Biochemist: The surface this antibody Fv covers is a patch of helices and loops, including both ends of the chain, on an ImmA/IrrE family metallo-endopeptidase from Corynebacterium.

The target is: MITNPDLARLAESMGVRLQRHDGGPKGLYFDDTRTISTRRGLTIAEYRSTLAHELAHAHYRDVPCRDPVRHARQERRADRWAARLLLDGVDVAGALQWHNHHRAPAAHDLEVTHHLLDTYLNMARTGLSTT

The starting antibody is: VH: EVQLVQSGAEVKKPGESLKISCKGSGYWFSNERIGWVRQMPGKGLEWMGIILFYNSKTRYSPSFQGQVTISADKSITTAYLQWSSLKASDTAMYYCARNLPFTIAGLQHWGQGTLVTVSS VL: DIVMTQTPLSSPVTLGQPASISCRSSQSAVDEDGDTKFYWLQQRPGQPPRLLIYEVSMRASGVPDRFSGSGAGTDFTLKISRVEAEDVGVYYCMQGVQRPITFGGGTKVEIK

The two are predicted to dock like this:
């Protein structure tokens, strides 16, 4: 299970600067300066999921895209990458069993958003393996 | 920068057991993955399998399933490759290699290799 | 398993001249996200392999710009624009789109 210091070290290894902002969207990625900004006041689950998602954009070197279909594809790819980063090797099945397969409380215990847990579970259903 | 340091060369007889090691240094991610690669004398590279340090989950190449054991000790950032009964055909150079901490299967950092010689 | 076929098996090259290595995979190296999990490794004599090119065309840290990768789908090429003495060794292609990870048979580059 990747830690918050691990996420910061990953950003550093990618040449990505981390900063914080007030208000607005949870996360922003600026490819021209390779900077990620996360909103202050996020929960642990929101912060980790947001940072992992913006790191995916840095990995893929995503730039703003006008085409809604390409934009949605970029976002889906970023979600899948972030889900693998945070949840590969984690006992997701155990967290779900503990919570009677209720995803919201399981996501909370896994320190990810409900959305990112859903992304991971959909990937597992299609048989993709990162191990 | 990360370094992978492998245990020294081994000379063994058929039927003997062996456990070789691969120790990582530098920053060690909680989700580090170490793979093992065999290179038989004068031959190419063969992927043997991989271990995730977090939970010791392994995945083996079908050619090596049941032939070797991959394990890890995360407290000392060390991966292991083990044979219960060596064969002459196990004579090879064995490398460990580290993936990046995300889902890419690139083998970015390599150990120096451990030469294993199995002869009567 | 995905079979990786390299050509040529041996590439003797005059110092300072270009070299070109081809690799063909038996199945697409493109994953469901559109990423191409295709890599080039270099193994100098007596040394472990090292990563040269990741994801088709991205040079690993410390790799000179005389190395370039290209290709798509199932057909890939590594080029060395001007071969230097230190480029002698065996070059392997590698796919990471599915397990088991598989390598090409290798191409030996040597100075003639």
């Amino acid at each position: 299970m990747i830690t918050n210091p691990d996420l910061a070290r990953l950003a550093e290894s990618m040449g990505v600067r981390l900063q914080r902002h007030d208000g607005g969207p949870k996360g922003l990625y600026f490819d021209d300066t390779r900077t990620i900004s996360t909103r202050r006041g996020l929960t642990i689950a929101e912060y980790r999921s947001t940072l992992a998602h913006e790191l995916a954009h840095a990995h893929y070197r995503d730039v703003p895209c006008r085409d809604p279909v390409r934009h949605a594809r970029q976002e889906r790819r970023a979600d899948r990458w972030a889900a693998r980063l945070l949840l590969d090797g984690v006992d997701v099945a155990g967290a779900l069993q503990w919570h009677n397969h209720h995803r919201a409380p399981a996501a909370h215990d896994l320190e990810v958003t409900h959305h990112l847990l859903d992304t991971y579970l959909n990937m597992a259903r299609t048989g993709l393996s990162t191990t | 920068e990360v370094q992978l340091v492998q245990s020294g060369a081994e000379v063994k007889k058929p039927g003997e057991s062996l456990k070789i090691s691969c120790k990582g240094s530098g920053y060690w991610f909680s989700n580090e993955r170490i793979g093992w690669v065999r290179q038989m004398p004068g031959k190419g590279l063969e992927w043997m399998g991989i271990i995730l340090f977090y939970n010791s989950k392994t995945r083996y190449s079908p050619s090596f399933q049941g032939q070797v054991t991959i394990s890890a000790d995360k407290s000392i950032t060390t991966a292991y490759l083990q044979w219960s009964s060596l064969k002459a055909s196990d004579t090879a150079m064995y490398y460990c290699a580290r993936n990046l901490p995300f889902t890419i299967a690139g083998l970015q950092h390599w150990g120096q290799g451990t030469l294993v010689t199995v002869s009567s | 398993d995905i079979v990786m076929t390299q050509t040529p098996l041996s590439s003797p090259v005059t110092l300072g001249q270009p070299a070109s290595i081809s690799c063909r995979s038996s199945q697409s190296a493109v994953d469901e996200d559109g990423d191409t999990k295709f890599y080039w490794l270099q193994q100098r004599p007596g040394q472990p392999p090292r990563l040269l090119i990741y994801e088709v065309s991205m040079r690993a840290s410390g790799v000179p710009d005389r190395f370039s990768g290209s290709g798509a789908g199932t057909d890939f090429t590594l080029k060395i624009s001007r071969v230097e003495a230190e480029d002698v060794g065996v070059y392997y292609c590698m796919q990471g789109v599915q397990r088991p990870i598989t390598f090409g048979g290798g191409t030996k580059v040597e100075i003639k």

How should I read the comparisons?

Structural biologist: Structures and binding outcomes alike are computer predictions, with nothing measured. Each variant is built on, and compared with, the best design so far, the current lead. Numbering runs sequentially along each chain; antibody residues are marked heavy or light, and unmarked ones belong to the target.

Biochemist: What does light D33F do, in CDR-L1?

Structural biologist: The modelled interaction gets weaker, so the edit is set aside. Light D33 forms salt bridges with the target's R80 and R84, which phenylalanine cannot make. That loss is a plausible cause, though the variant has no reliable pose to inspect.

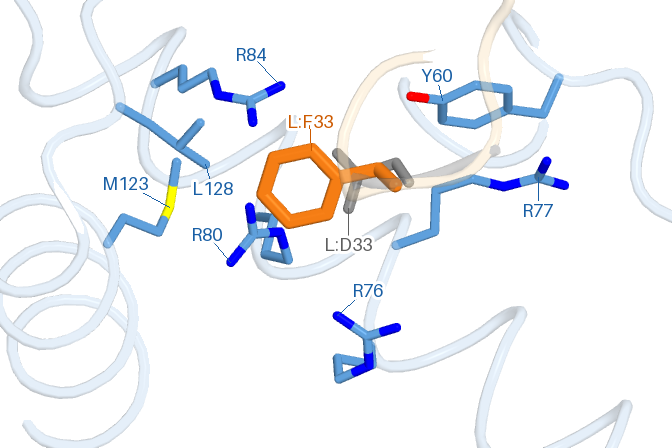
Light D33F is overlaid on the earlier pose near target R80 and R84, with the old side chain gray, the new one orange and target residues blue. Throughout, dashed lines are the polar contacts of just the one model drawn; only those that persist from model to model count as bonds in the text.

Biochemist: What about heavy F29P with heavy Y54D?

Structural biologist: They weaken the modelled interaction and are dropped. Heavy F29 in CDR-H1 rests against D6, R9 and L10, and heavy Y54 in CDR-H2 against M1 and G89. Losing both rings probably costs packing, but the variant cannot be placed with confidence.

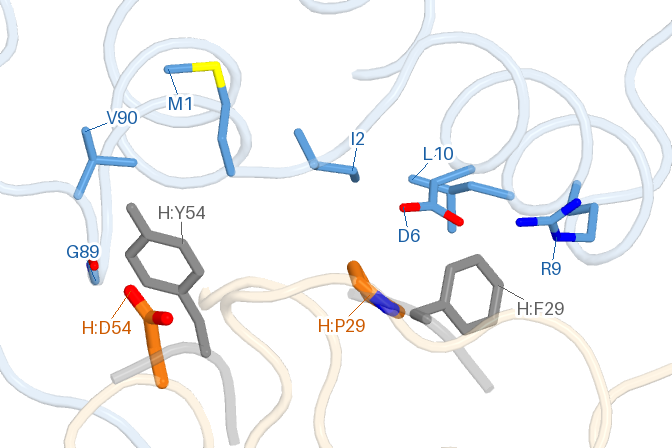
Heavy F29P and heavy Y54D appear with target M1, D6, R9, L10 and G89.

Biochemist: And heavy F102G together with light D33F?

Structural biologist: The modelled interaction gets far stronger, and this becomes the current lead. Heavy F102 in CDR-H3 lies against W81, whereas glycine only grazes W81, R84 and L85. Light F33 trades the salt bridges for packing against R80 and M123. The pose shifts: heavy Y27 leaves D6, and heavy N31 gains hydrogen bonds to the backbone of L85 and D88. Since light D33F alone is unfavorable, removing the heavy-chain ring may be what lets the antibody settle differently.

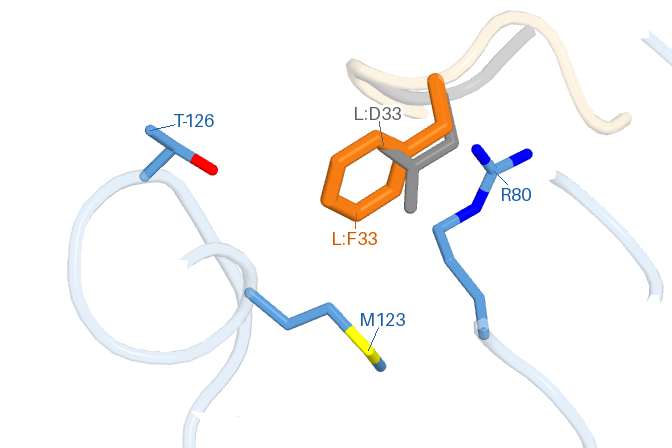
Light D33F is shown near target R80, M123 and T126, with the old binder overlaid on the new pose.

Biochemist: How do heavy S30Y and heavy N31Q fare?

Structural biologist: With those, the modelled interaction is far weaker, so neither stays. Heavy S30 hydrogen bonds to the backbone of M1, and heavy N31 to that of L85 and D88. Larger side chains may spoil that geometry, although no trustworthy pose emerges to show it.

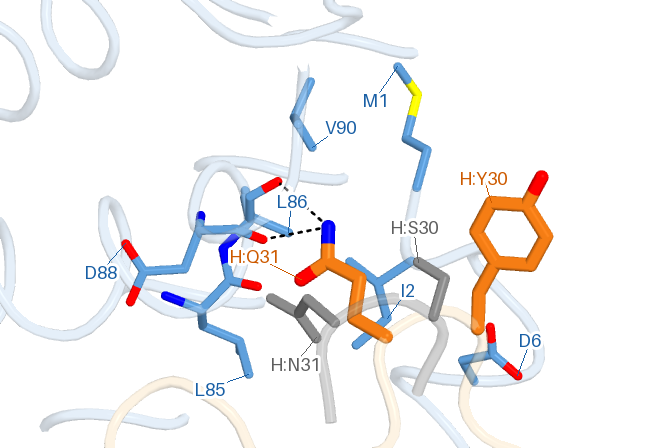
Heavy S30Y and heavy N31Q appear with target M1, L85 and D88.

Biochemist: What happens with light M58I, in CDR-L2?

Structural biologist: It makes the modelled interaction much stronger and joins the current lead. Methionine touches Y60 and R61, while isoleucine touches only Y60. A stiffer, branched side chain may sit better against that ring, but the contacts do not explain so large a gain.

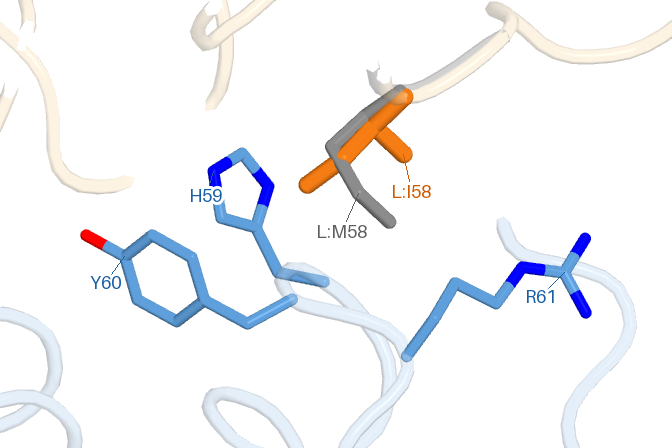
Light M58I is shown beside target H59, Y60 and R61.

Biochemist: And heavy F29I with heavy N31M?

Structural biologist: The modelled interaction weakens, and the current lead stands. Heavy F29 contacts I2, D6 and L10, while heavy N31 touches I2 and makes its backbone hydrogen bonds. Neither replacement holds a consistent contact, and new packing by heavy W28 and heavy Y54 apparently fails to compensate.

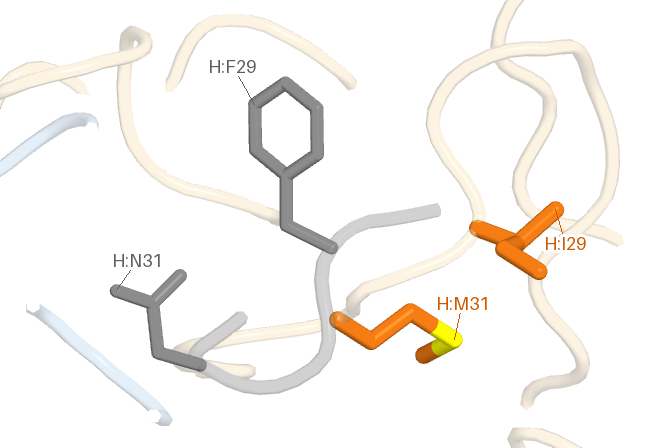
Heavy F29I and heavy N31M are shown with the old binder overlaid on the new pose and no target residue close enough to draw.

Biochemist: What about heavy G102M with light F33K?

Structural biologist: That pair gives a far weaker modelled interaction and is discarded. The methionine finds no stable partner, while the lysine lies against R84, Y120 and M123, bringing positive charge near an arginine. The pose shifts, and heavy N31 loses its bonds to L85 and D88. Either edit could be responsible.

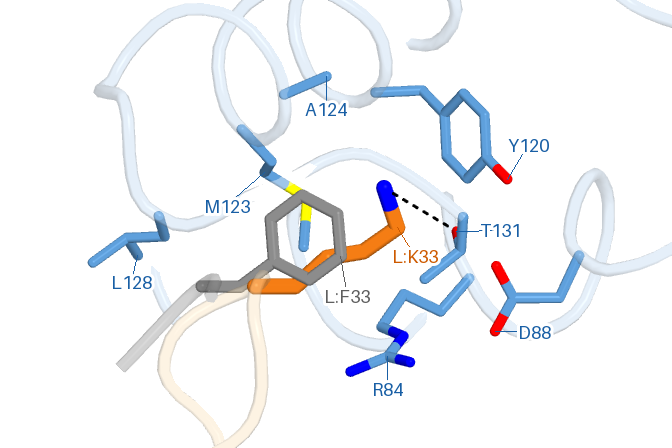
Light F33K appears near target R84, Y120 and M123, with the old binder overlaid on the new pose.

Biochemist: And heavy G102W alone?

Structural biologist: The modelled interaction gets weaker, so glycine stays. Tryptophan reaches L10, W81 and L85, yet heavy L100 loses H59, heavy P101 loses L10, and heavy R33 loses its hydrogen bond to T130. Bulk here seems to gain local contact at the expense of other residues.

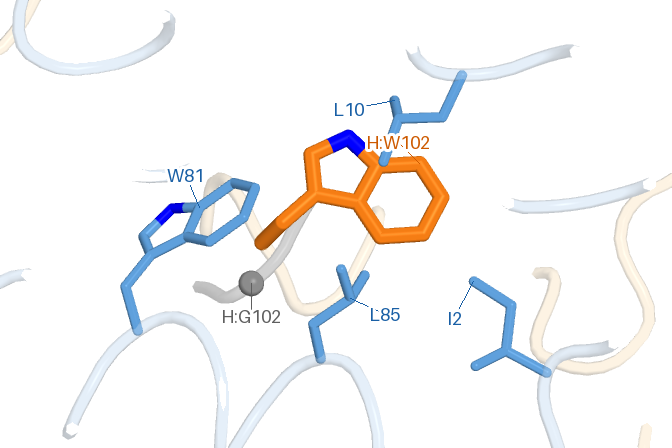
Heavy G102W is shown among target I2, L10, W81 and L85.

Biochemist: What comes of heavy F29L with light E32R?

Structural biologist: A stronger modelled interaction, so both enter the current lead. Leucine keeps I2 and D6 but gives up L10. Light E32 only skims T126 and L128, whereas arginine hydrogen bonds to the backbone of M123, T126 and G127 and to the T126 side chain. Arginine can donate bonds to backbone carbonyls, which glutamate cannot, though this pair does not separate the two edits.

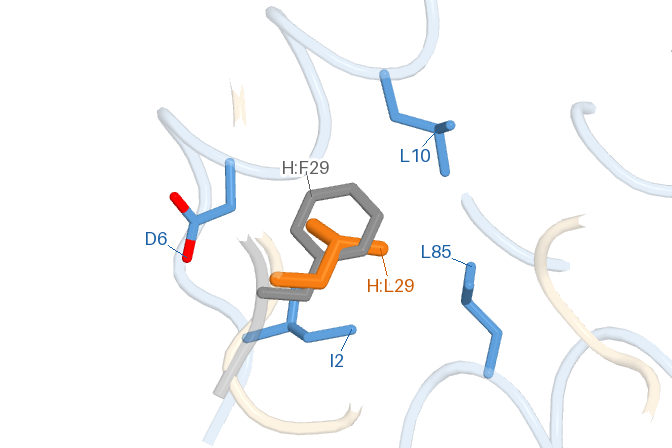
Heavy F29L appears with target I2, D6, L10 and L85.

Biochemist: How about heavy N31F with light R32Y?

Structural biologist: The modelled interaction becomes much weaker, and both are left out. The phenylalanine rests against I2 and L85, and the tyrosine against T126 and L128, but both sites lose their hydrogen bonds to the target's backbone. Packing appears a poor substitute.

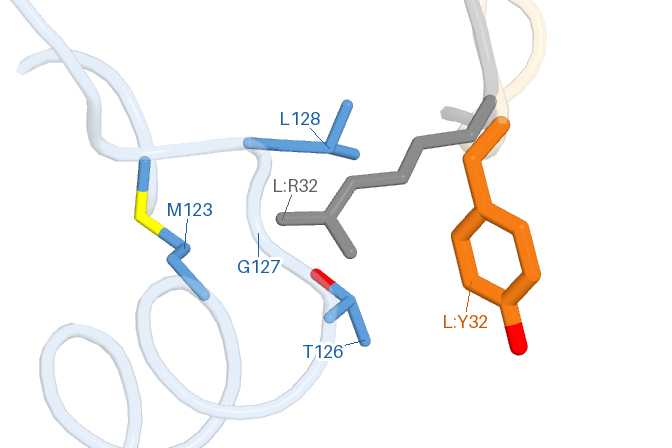
Light R32Y is shown with target M123, T126, G127 and L128.

Biochemist: And light R32M by itself?

Structural biologist: It weakens the modelled interaction, so arginine remains. Methionine still touches T126 but makes none of the hydrogen bonds, which suggests that arginine's polar tip matters beyond its long stem.

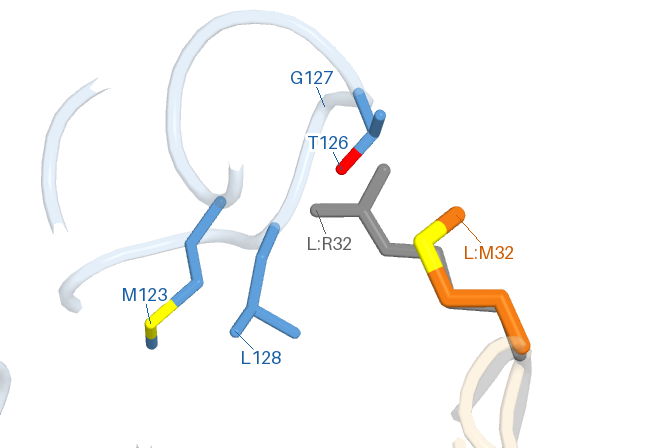
Light R32M appears beside target M123, T126, G127 and L128.

Biochemist: What does heavy R33L do, in CDR-H1?

Structural biologist: The modelled interaction is far weaker, and the edit is dropped. Heavy R33 forms a salt bridge with D88 and a hydrogen bond to the T130 backbone, while leucine has no lasting contact. Those bonds seem to outweigh any repulsion from nearby R84.

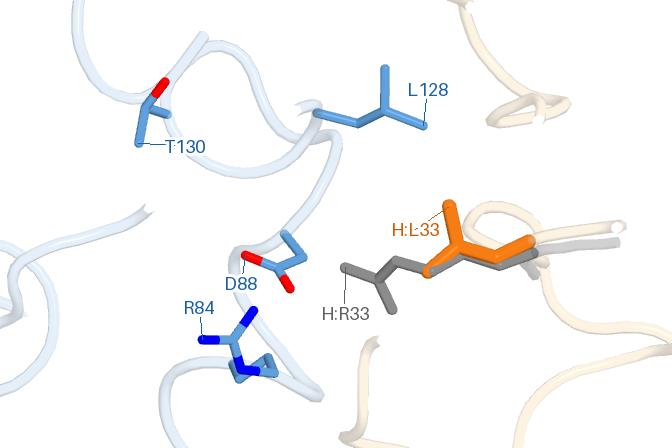
Heavy R33L is shown with target R84, D88, L128 and T130.

Biochemist: And light E55R, in CDR-L2?

Structural biologist: It leaves the modelled interaction far weaker, so glutamate is kept. Light E55 lies against Y60, and the variant yields no dependable pose. Reversing the charge near R77 may be unfavorable, but that is inference, as the glutamate shows no salt bridge.

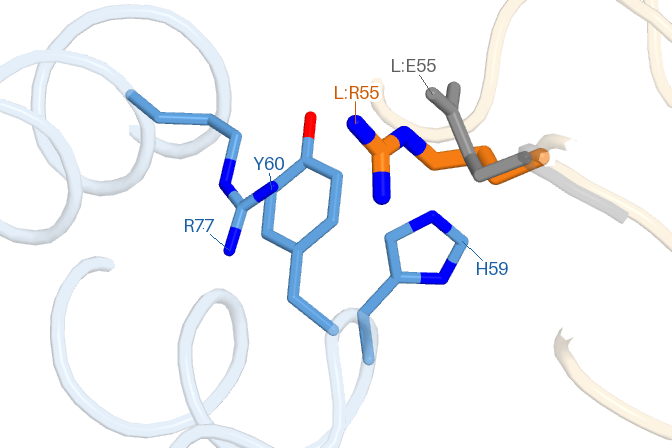
Light E55R appears near target H59, Y60 and R77.

Biochemist: What about light F33Y?

Structural biologist: The modelled interaction is essentially unchanged, and the current lead keeps phenylalanine. Tyrosine holds the contact with R80 but loses M123, and its hydroxyl adds no hydrogen bond. Either ring seems adequate against the arginine.

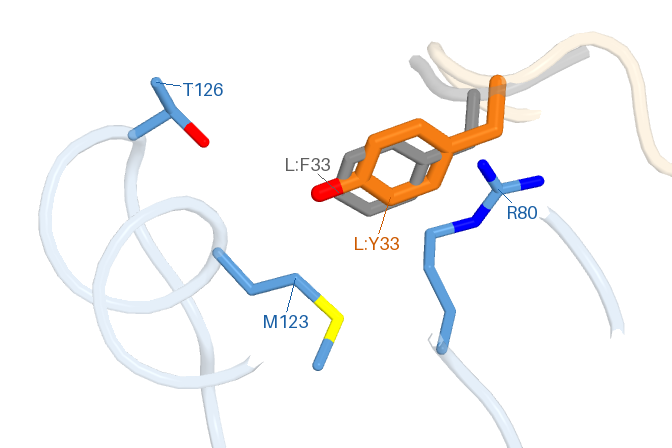
Light F33Y is shown beside target R80, M123 and T126.

Biochemist: How do heavy L52F and heavy L100T fare?

Structural biologist: Together they greatly weaken the modelled interaction, so neither is kept. Heavy position 52 in CDR-H2 only brushes the target with either residue. Heavy L100 in CDR-H3 rests against H59, whereas threonine merely grazes L10. Heavy R33 also loses its bond to T130, so the disturbance spreads, but neither edit can be singled out.

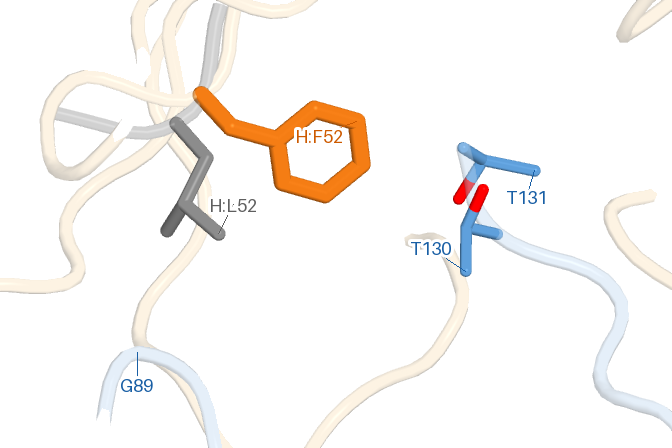
Heavy L52F appears with target G89, T130 and T131.

Biochemist: And heavy L29F with heavy G102F?

Structural biologist: The modelled interaction gets far weaker, and the current lead holds. Heavy F29 regains L10 and heavy F102 presses against W81 and R84, but the pose shifts and heavy Y27 loses L10 and S13. This fits a cost for bulk at heavy 102, although both edits could contribute.

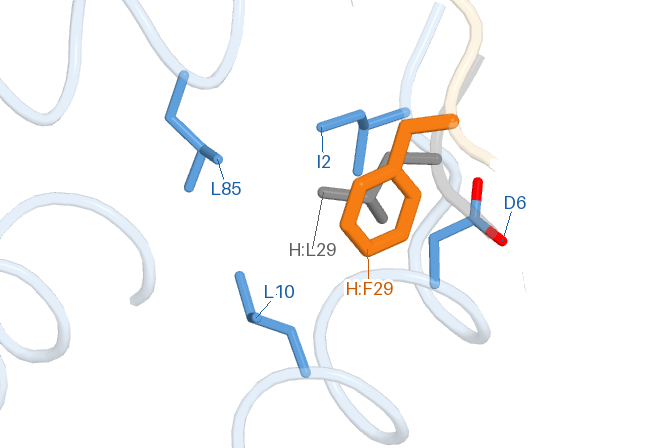
Heavy L29F is shown with target I2, D6, L10 and L85.

Biochemist: Which design comes out best overall?

Structural biologist: The one carrying heavy F29L, heavy F102G, light E32R, light D33F and light M58I. Its modelled interaction is far stronger than the starting design's, and its interface is confidently predicted.

Its sequence is: VH: EVQLVQSGAEVKKPGESLKISCKGSGYWLSNERIGWVRQMPGKGLEWMGIILFYNSKTRYSPSFQGQVTISADKSITTAYLQWSSLKASDTAMYYCARNLPGTIAGLQHWGQGTLVTVSS VL: DIVMTQTPLSSPVTLGQPASISCRSSQSAVDRFGDTKFYWLQQRPGQPPRLLIYEVSIRASGVPDRFSGSGAGTDFTLKISRVEAEDVGVYYCMQGVQRPITFGGGTKVEIK

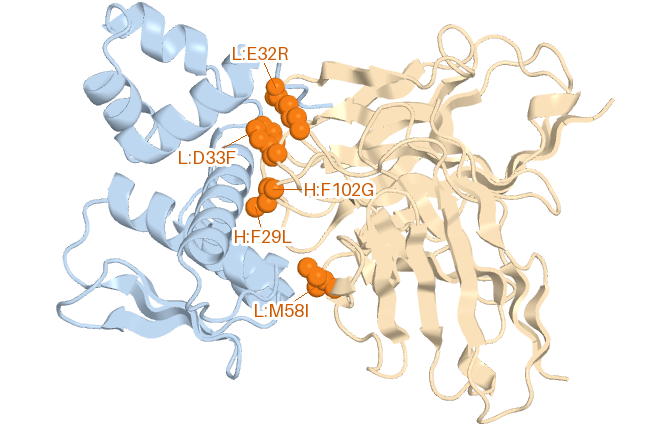
The whole complex shows the target in pale blue, the binder in pale orange and side chains that differ from the start as orange spheres.

Biochemist: So what does this target want from a binder?

Structural biologist: The predictions favor hydrogen bond donors that reach its backbone: light R32 at M123, T126 and G127, heavy N31 at L85, and heavy R33 at T130, with a salt bridge to D88 as well. Around these, they favor isoleucine at light 58 against Y60 and, alongside glycine at heavy 102, an aromatic ring at light 33 against R80. Leucines at heavy 29 and heavy 100 supply packing against I2 and H59 respectively, though their evidence comes only from paired edits.

They disfavor bulk at heavy 102 beside W81, arginine at light 55, and swapping those donors for hydrophobic side chains. A larger residue that touches more of the target can still weaken the modelled interaction, apparently by unsettling contacts elsewhere.